# Side-chain changes at the interface of a minibinder and a DUF1667 protein

The target was a DUF1667 domain-containing protein from an Oscillospiraceae bacterium: MNRELTCIICPKGCLLRVEGNESDLIATGNACPRGAQYAKQECTNPVRTLTTVLRVSNRCDTMVAVKTLRPIPKAAIPAAMAQLRNITVTAPVSIGDTVLDDLFGSPVVVTKGAE

The starting design was an 83-residue minibinder: GDDSIDKELLKLMNEQLKMIVKLAGKYGKIEFKPADSPKELVKELIKIRKALAEIKDKFSDPEVQKDIQTFMEIIQNMIQMIN

A model of the two together, with the target as the first chain:
Amino acid sequence: MNRELTCIICPKGCLLRVEGNESDLIATGNACPRGAQYAKQECTNPVRTLTTVLRVSNRCDTMVAVKTLRPIPKAAIPAAMAQLRNITVTAPVSIGDTVLDDLFGSPVVVTKGAE
Amino acid sequence: GDDSIDKELLKLMNEQLKMIVKLAGKYGKIEFKPADSPKELVKELIKIRKALAEIKDKFSDPEVQKDIQTFMEIIQNMIQMIN
């Protein structure tokens, strides 16, 4: 593995480099130890916040926006998107409403409602 | 680029982008071309986000601006998911 990424832990935004095997990664370019740990985590167990739109069953040309409340494993994204594509909501729907209680370790919440 | 995206994720992201373009069509015409690779998908996402920004500048209604901004944020997140 030989990957570059920007650290988000430190306000400096260090350019990090990760090299080696998954079991023996070396991170460099960090100004603090947390930067090195962040770089190794991102290269071995990446997580992402999933955002998407859902159809509204009782409206013609509107949608609701949703997101996972917490980041979920990057590897789970295809399965998560496939599950969400099968979901429609019924208006009215408000910001903060929970659409699913658990999608790969996170609730899915509304970020843009529909009246 | 990064070829770690599998074909299933690429298909799902193309379908998602198609839905966003259809929904945003009430605000302005946006052309959509399904992407055959992650590199092409990122280019298409950037193009559509830019088109949405241009459409947004033509509206003063805060609710329309909020809708368009929501589409642009979802597109930005899709780019980050490919990273």

The site on the target comprised a helical face (K74, I77, P78, M81, A82, R85), strand residues (T51 to R55, M63, A65, K112) and adjoining loops (R48 to L50, D61, T62). The binder met it mainly through helices 1 and 3. All structures and binding outcomes described here were computed, and none was measured. Each mutant was made from the best design so far and compared with it.

## Helix 1 and the target's helical face

Binder L12 rested against target M81, A82 and R85. Our calculations indicated that L12I strongly favored complex formation, and it was carried forward. Isoleucine kept the same partners, while binder L9 gained target I77 and binder Q16 and I20 packed against target V53, although some contacts elsewhere were lost. The β-branched side chain may have seated the helix more favorably.

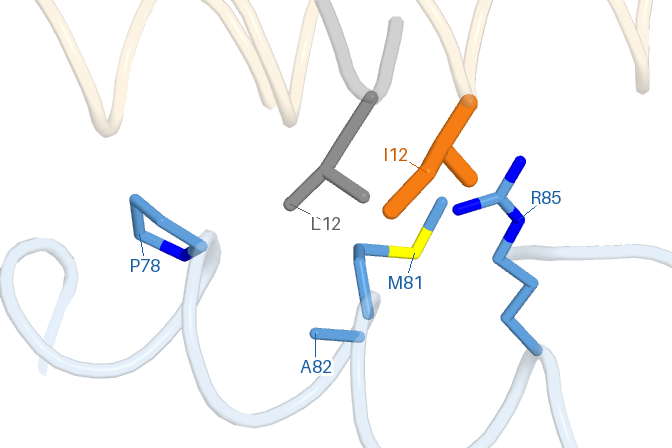
L12I beside target P78, M81, A82 and R85, with the old side chain gray, the new one orange and target residues blue. Dashes in these pictures mark polar contacts in a single prediction; the text goes by what most predictions agree on, which may be fewer bonds.

The mutant I20V/I74V shortened I20, which touched target V53 and M63, and I74, which touched target A65. It appeared in the model to impair binding severely. Both valines packed only on target V53, which binder Q16 no longer packed against. Shorter side chains plausibly left this hydrophobic surface underfilled, though the pair did not reveal which mattered.

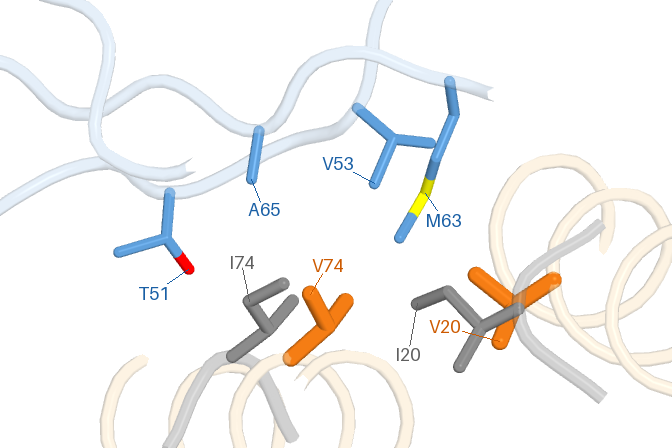
I20V and I74V with target T51, V53, M63 and A65.

E15Q altered a glutamate that formed a salt bridge with target R85. Relative to the best design so far, predicted affinity was greatly lowered, and the binder could not be placed reliably. Glutamine is nearly the same size but neutral, so the lost charge was the likely cause.

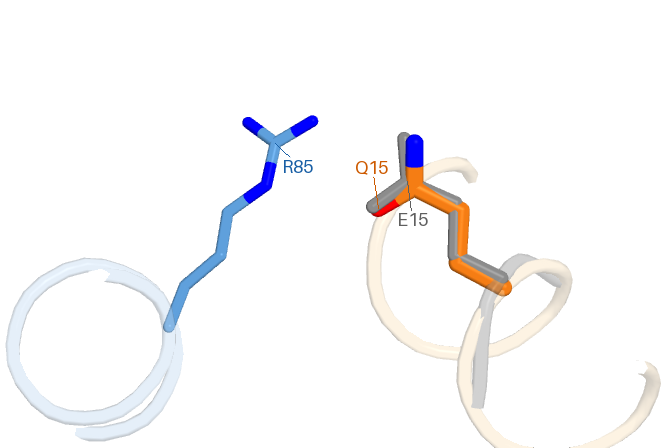
E15Q, overlaid on the earlier design's pose, with target R85.

E15W/L23I changed the same glutamate along with L23, which lay against target D61, T62 and M63. The calculations indicated that the pair strongly disfavored complex formation, and they gave no dependable binding geometry. Losing the salt bridge could have sufficed, leaving the effect of L23I unknown.

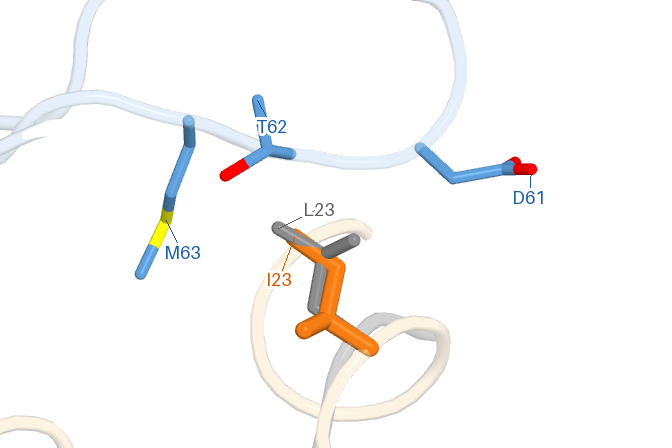
L23I, overlaid on the earlier design's pose, with target D61, T62 and M63.

In I5V/I12M, the original I5 touched target P78, and I12 touched target M81, A82 and R85. Modeled binding was impaired. M12 kept those partners, but V5 made no lasting contact. Either the shorter reach at position 5 or the flexibility of methionine may have been responsible.

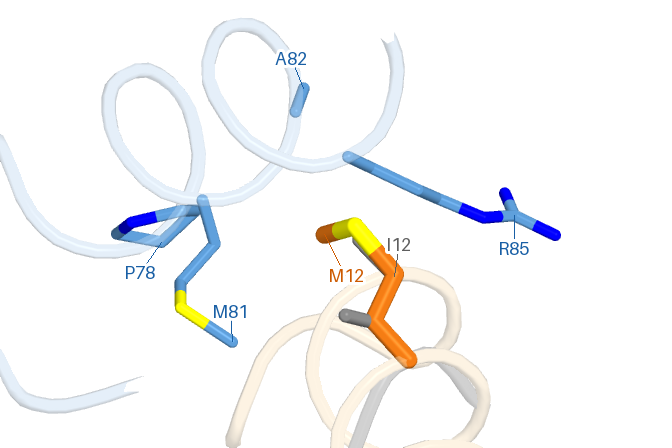
I12M with target P78, M81, A82 and R85, the old binder overlaid on the new pose.

## The strands and the flanking loops

Binder T70 packed against target K112. With T70I, predicted affinity was lowered. Isoleucine still touched the lysine, but across the interface binder L9 lost target I77, and binder Q16 and I20 no longer packed on target V53. The larger side chain may have nudged helix 1 out of register indirectly.

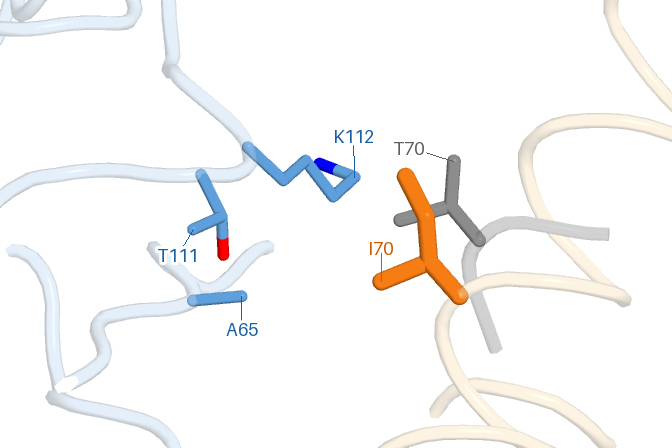
T70I with target A65, T111 and K112.

M13L/I20L/L23H replaced M13, which grazed target M81, I20, which packed on target V53 and M63, and L23, which met target D61 to M63. The calculations indicated that the combination was roughly neutral toward complex formation, and it was not kept. L13 and L20 made only light contact, whereas H23 preserved its neighbors and hydrogen-bonded to the backbone of target D61. Binder D67 and F71 also engaged target K112, so gains may have offset looser packing.

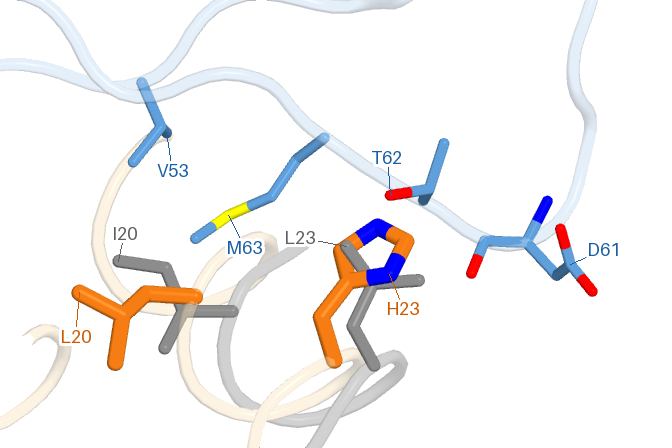
I20L and L23H with target V53, D61, T62 and M63.

M13R/L23K placed positive charges at the light contact with target M81 and the contact with target D61 to M63. It appeared to impair modeled binding severely, leaving no trustworthy pose. Repulsion from a site rich in lysine and arginine was possible, but neither mutation was tested alone.

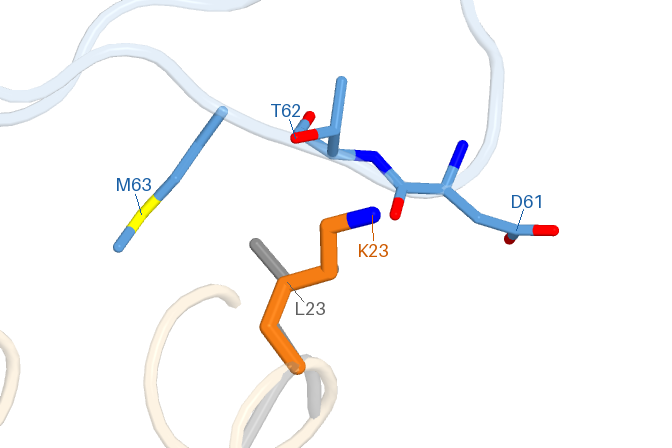
L23K, overlaid on the earlier design's pose, with target D61, T62 and M63.

E8W/F71W/M81F affected a salt bridge from E8 to target R85, the packing of F71 on target M63, and that of binder M81 on target L50, I77 and M81. Predicted affinity was greatly lowered, and no convincing complex emerged. Lost charge and crowding by aromatic rings were both plausible causes.

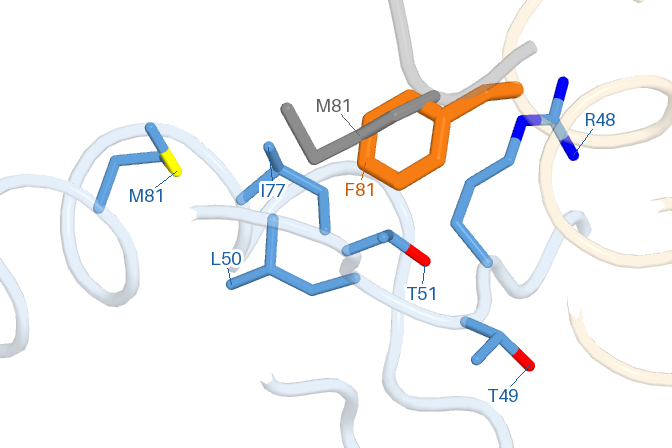
Binder M81F with target R48 to T51, I77 and M81.

I5M/L23D/F71G changed the residues touching target P78, D61 to M63, and M63, respectively. According to the calculations, it disfavored complex formation. The binder shifted, and neither M5 nor G71 held a contact. D23 retained target M63 and paired with target K112, but binder K26 also approached that like charge, and binder I20 lost target M63. Glycine removes packing and destabilizes helices, making F71G a reasonable but unproven suspect.

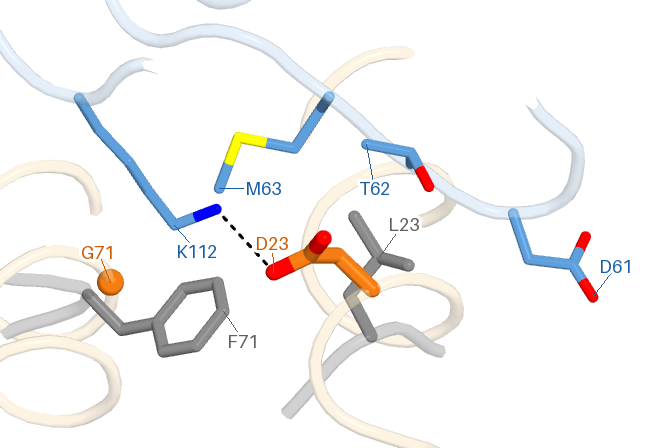
L23D and F71G with target D61, T62, M63 and K112.

## The central strand and helix 3

Q16A/Q80Y replaced Q16, which hydrogen-bonded to target T52 and the V53 backbone and packed on V53, and Q80, which brushed target R48. The model suggested enhanced binding, and both mutations were carried forward. A16 touched target T52 and V53 only lightly, Y80 remained marginal, and binder M78 gained target T52. The glutamine's hydrogen bonds thus seemed dispensable. Alanine's preference for helices may have helped, but the contacts did not clearly explain the gain.

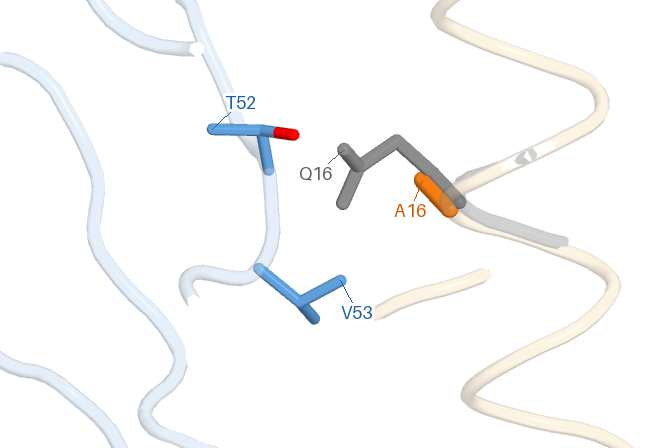
Q16A with target T52 and V53.

I74V was then made alone, at the residue packing on target A65. Predicted affinity was neither appreciably raised nor lowered, and isoleucine was retained. Valine skimmed target T51, V53 and A65. This tolerance pointed to I20V as the likelier liability in I20V/I74V, although the background had since changed.

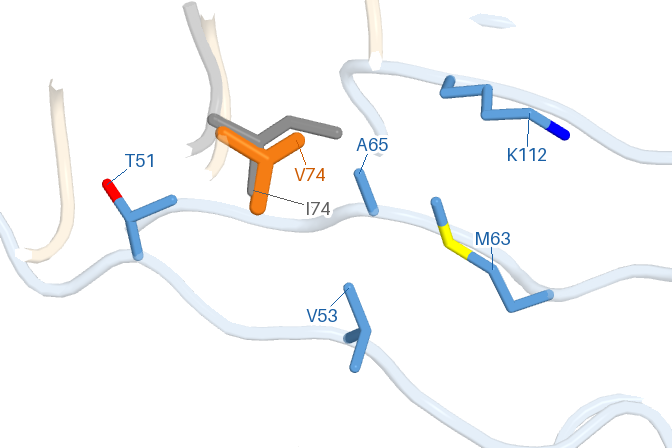
I74V with target T51, V53, M63, A65 and K112.

Binder M81 nestled among target L50, T51, I77 and M81. Our calculations indicated that M81S strongly disfavored complex formation. Serine hydrogen-bonded to the backbone of target T49 and T51 but packed only on L50, and binder L9 and M78 lost target I77 and T52, respectively. The polar bonds apparently could not replace a long side chain filling a hydrophobic pocket.

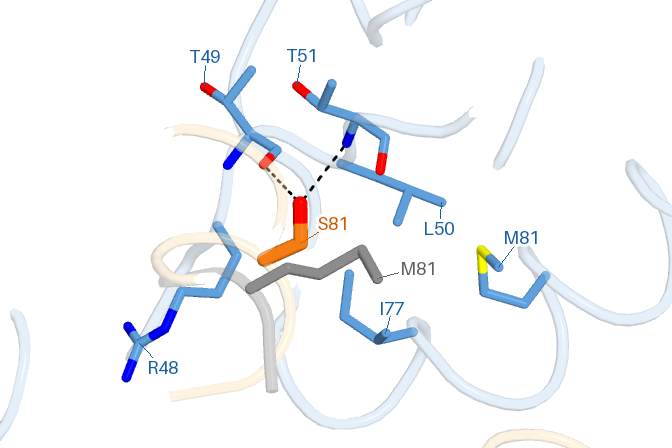
Binder M81S with target R48 to T51, I77 and M81.

Y80D changed a tyrosine in slight contact with target R48. It appeared to leave modeled binding essentially unaffected and was not adopted. Aspartate was equally peripheral and formed no salt bridge. Such indifference suggested that Q16A had supplied the earlier gain.

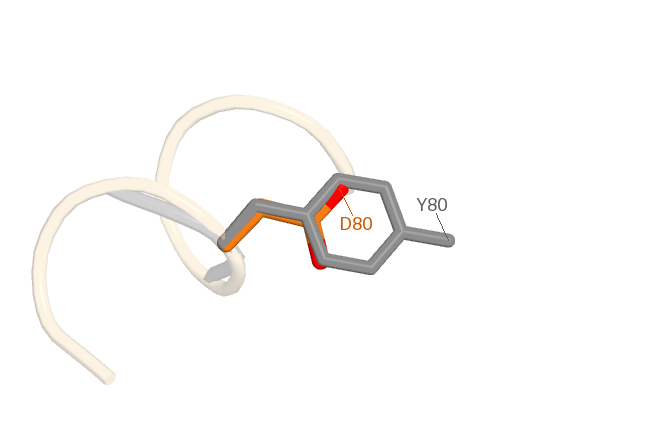
Y80D, with no target residue close enough to be drawn.

## Charged residues around the site

E15Q/T70F altered the residues that paired with target R85 and packed on target K112. Predicted affinity fell sharply. Q15 had no stable partner, and although F70 touched target A65 and K112, binder I5 and M78 lost target P78 and T52, respectively. As with E15Q alone, the missing salt bridge probably dominated.

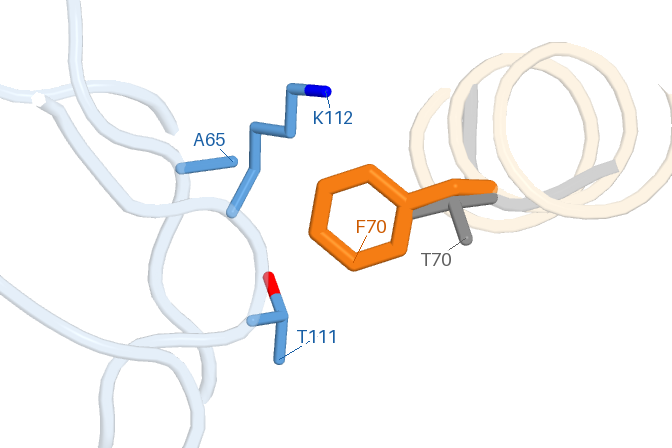
T70F with target A65, T111 and K112, the old binder overlaid on the new pose.

E8Q/A16I/M81R changed the glutamate at position 8 that paired with target R85, the alanine near target T52 and V53, and the methionine in the pocket by target L50 and I77. The calculations indicated that it strongly disfavored complex formation, with no reliable placement of the binder. Burying arginine in that pocket would be costly, but the other mutations could also have contributed.

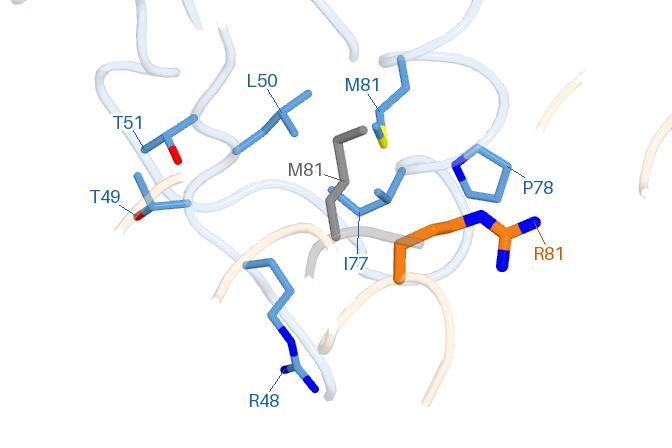
Binder M81R with target R48 to T51, I77, P78 and M81.

K22R exchanged a lysine that formed a salt bridge with target D61. Modeled binding appeared about the same, and lysine was kept. Arginine merely brushed target C60, and binder L9 lost target I77. This outlying salt bridge probably contributed little.

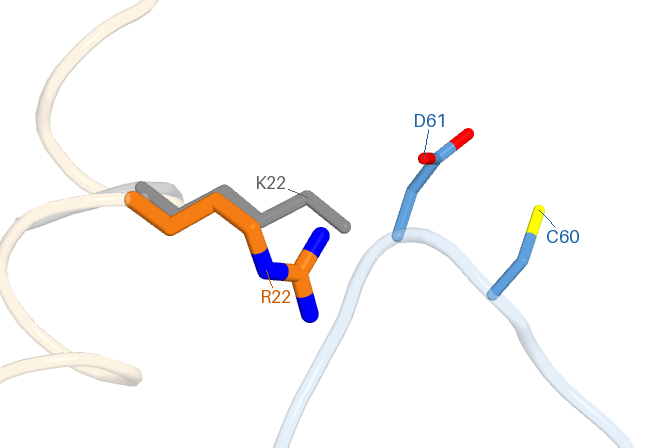
K22R with target C60 and D61.

D2I/A16R/L23D involved D2, which had no persistent contact, A16, which grazed target T52 and V53, and L23, which packed on target D61 to M63. Predicted affinity was raised, and all three mutations were carried forward. I2 stayed unengaged. R16 hydrogen-bonded to the backbone of target V53 and packed on V53 and R85, despite the nearby positive charge of target R55. D23 packed on target T62 and M63 and hydrogen-bonded to the M63 backbone. Binder M19 and I74 gained target L54 and K112, respectively, while I5, L9 and I20 lost some packing. The backbone bonds may have anchored helix 1, but no mutation could be credited individually.

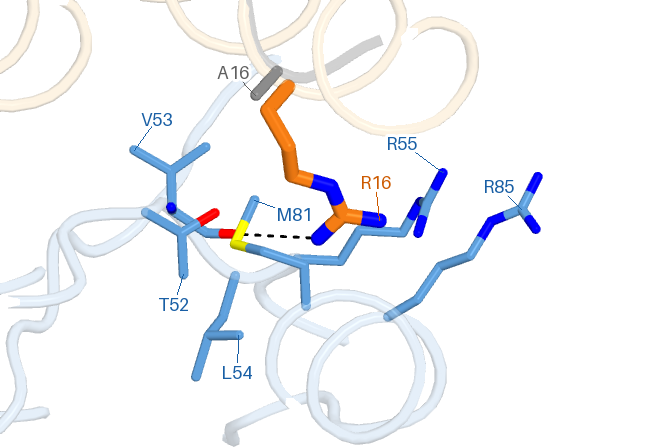
A16R with target T52 to R55, M81 and R85.

E15L substituted the glutamate still paired with target R85. Our calculations indicated that it strongly disfavored complex formation, and the binding geometry became indeterminate. Hydrophobic bulk, like a neutral amide, seemed unable to stand in for the negative charge.

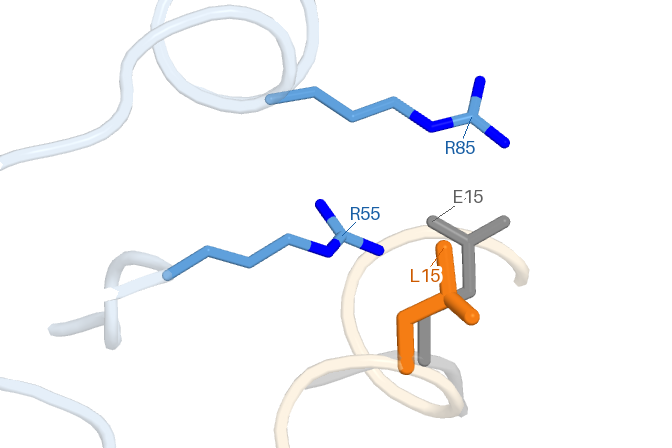
E15L, overlaid on the earlier design's pose, with target R55 and R85.

## The resulting interface

The best design overall carried D2I/L12I/Q16R/L23D/Q80Y. It had a confidently modeled interface and was predicted to bind far better than the starting design.

Its sequence was: GIDSIDKELLKIMNERLKMIVKDAGKYGKIEFKPADSPKELVKELIKIRKALAEIKDKFSDPEVQKDIQTFMEIIQNMIYMIN

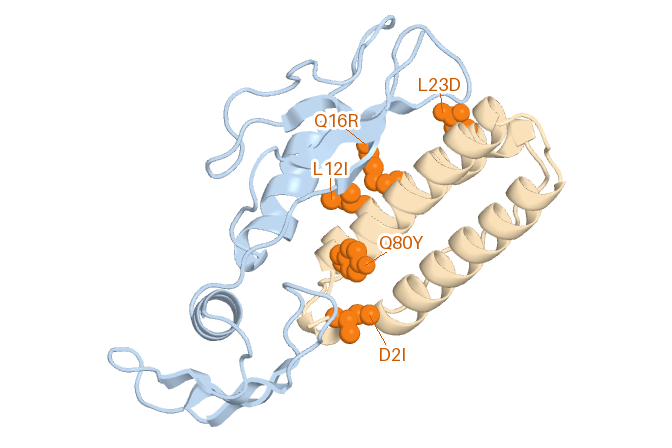
The final complex, with the target pale blue, the binder pale orange and side chains that differ from the start shown as orange spheres.

The predictions favored glutamate at binder position 15, opposite target R85, since every mutant that removed it fared far worse. Binder E8 paired with the same arginine, although it was never changed alone. Hydrophobic packing was best served by isoleucine at 12 against the target's helix and methionine at 81 in the pocket by target L50 and I77. Less direct evidence supported isoleucine or leucine at 20 over target V53, and phenylalanine at 71 against target M63.

Along the strands, the preferred combination was arginine at 16 and aspartate at 23, both bonding to the target's backbone, though alanine at 16 and histidine at 23 were also accommodated. Positions 22, 74 and 80 tolerated the substitutions tried. The calculations argued against neutralizing E15, shrinking binder M81 to a polar residue and replacing T70 with isoleucine. Less certainly, they discouraged aromatic or charged residues at 81 and added positive charge at 13 and 23 together.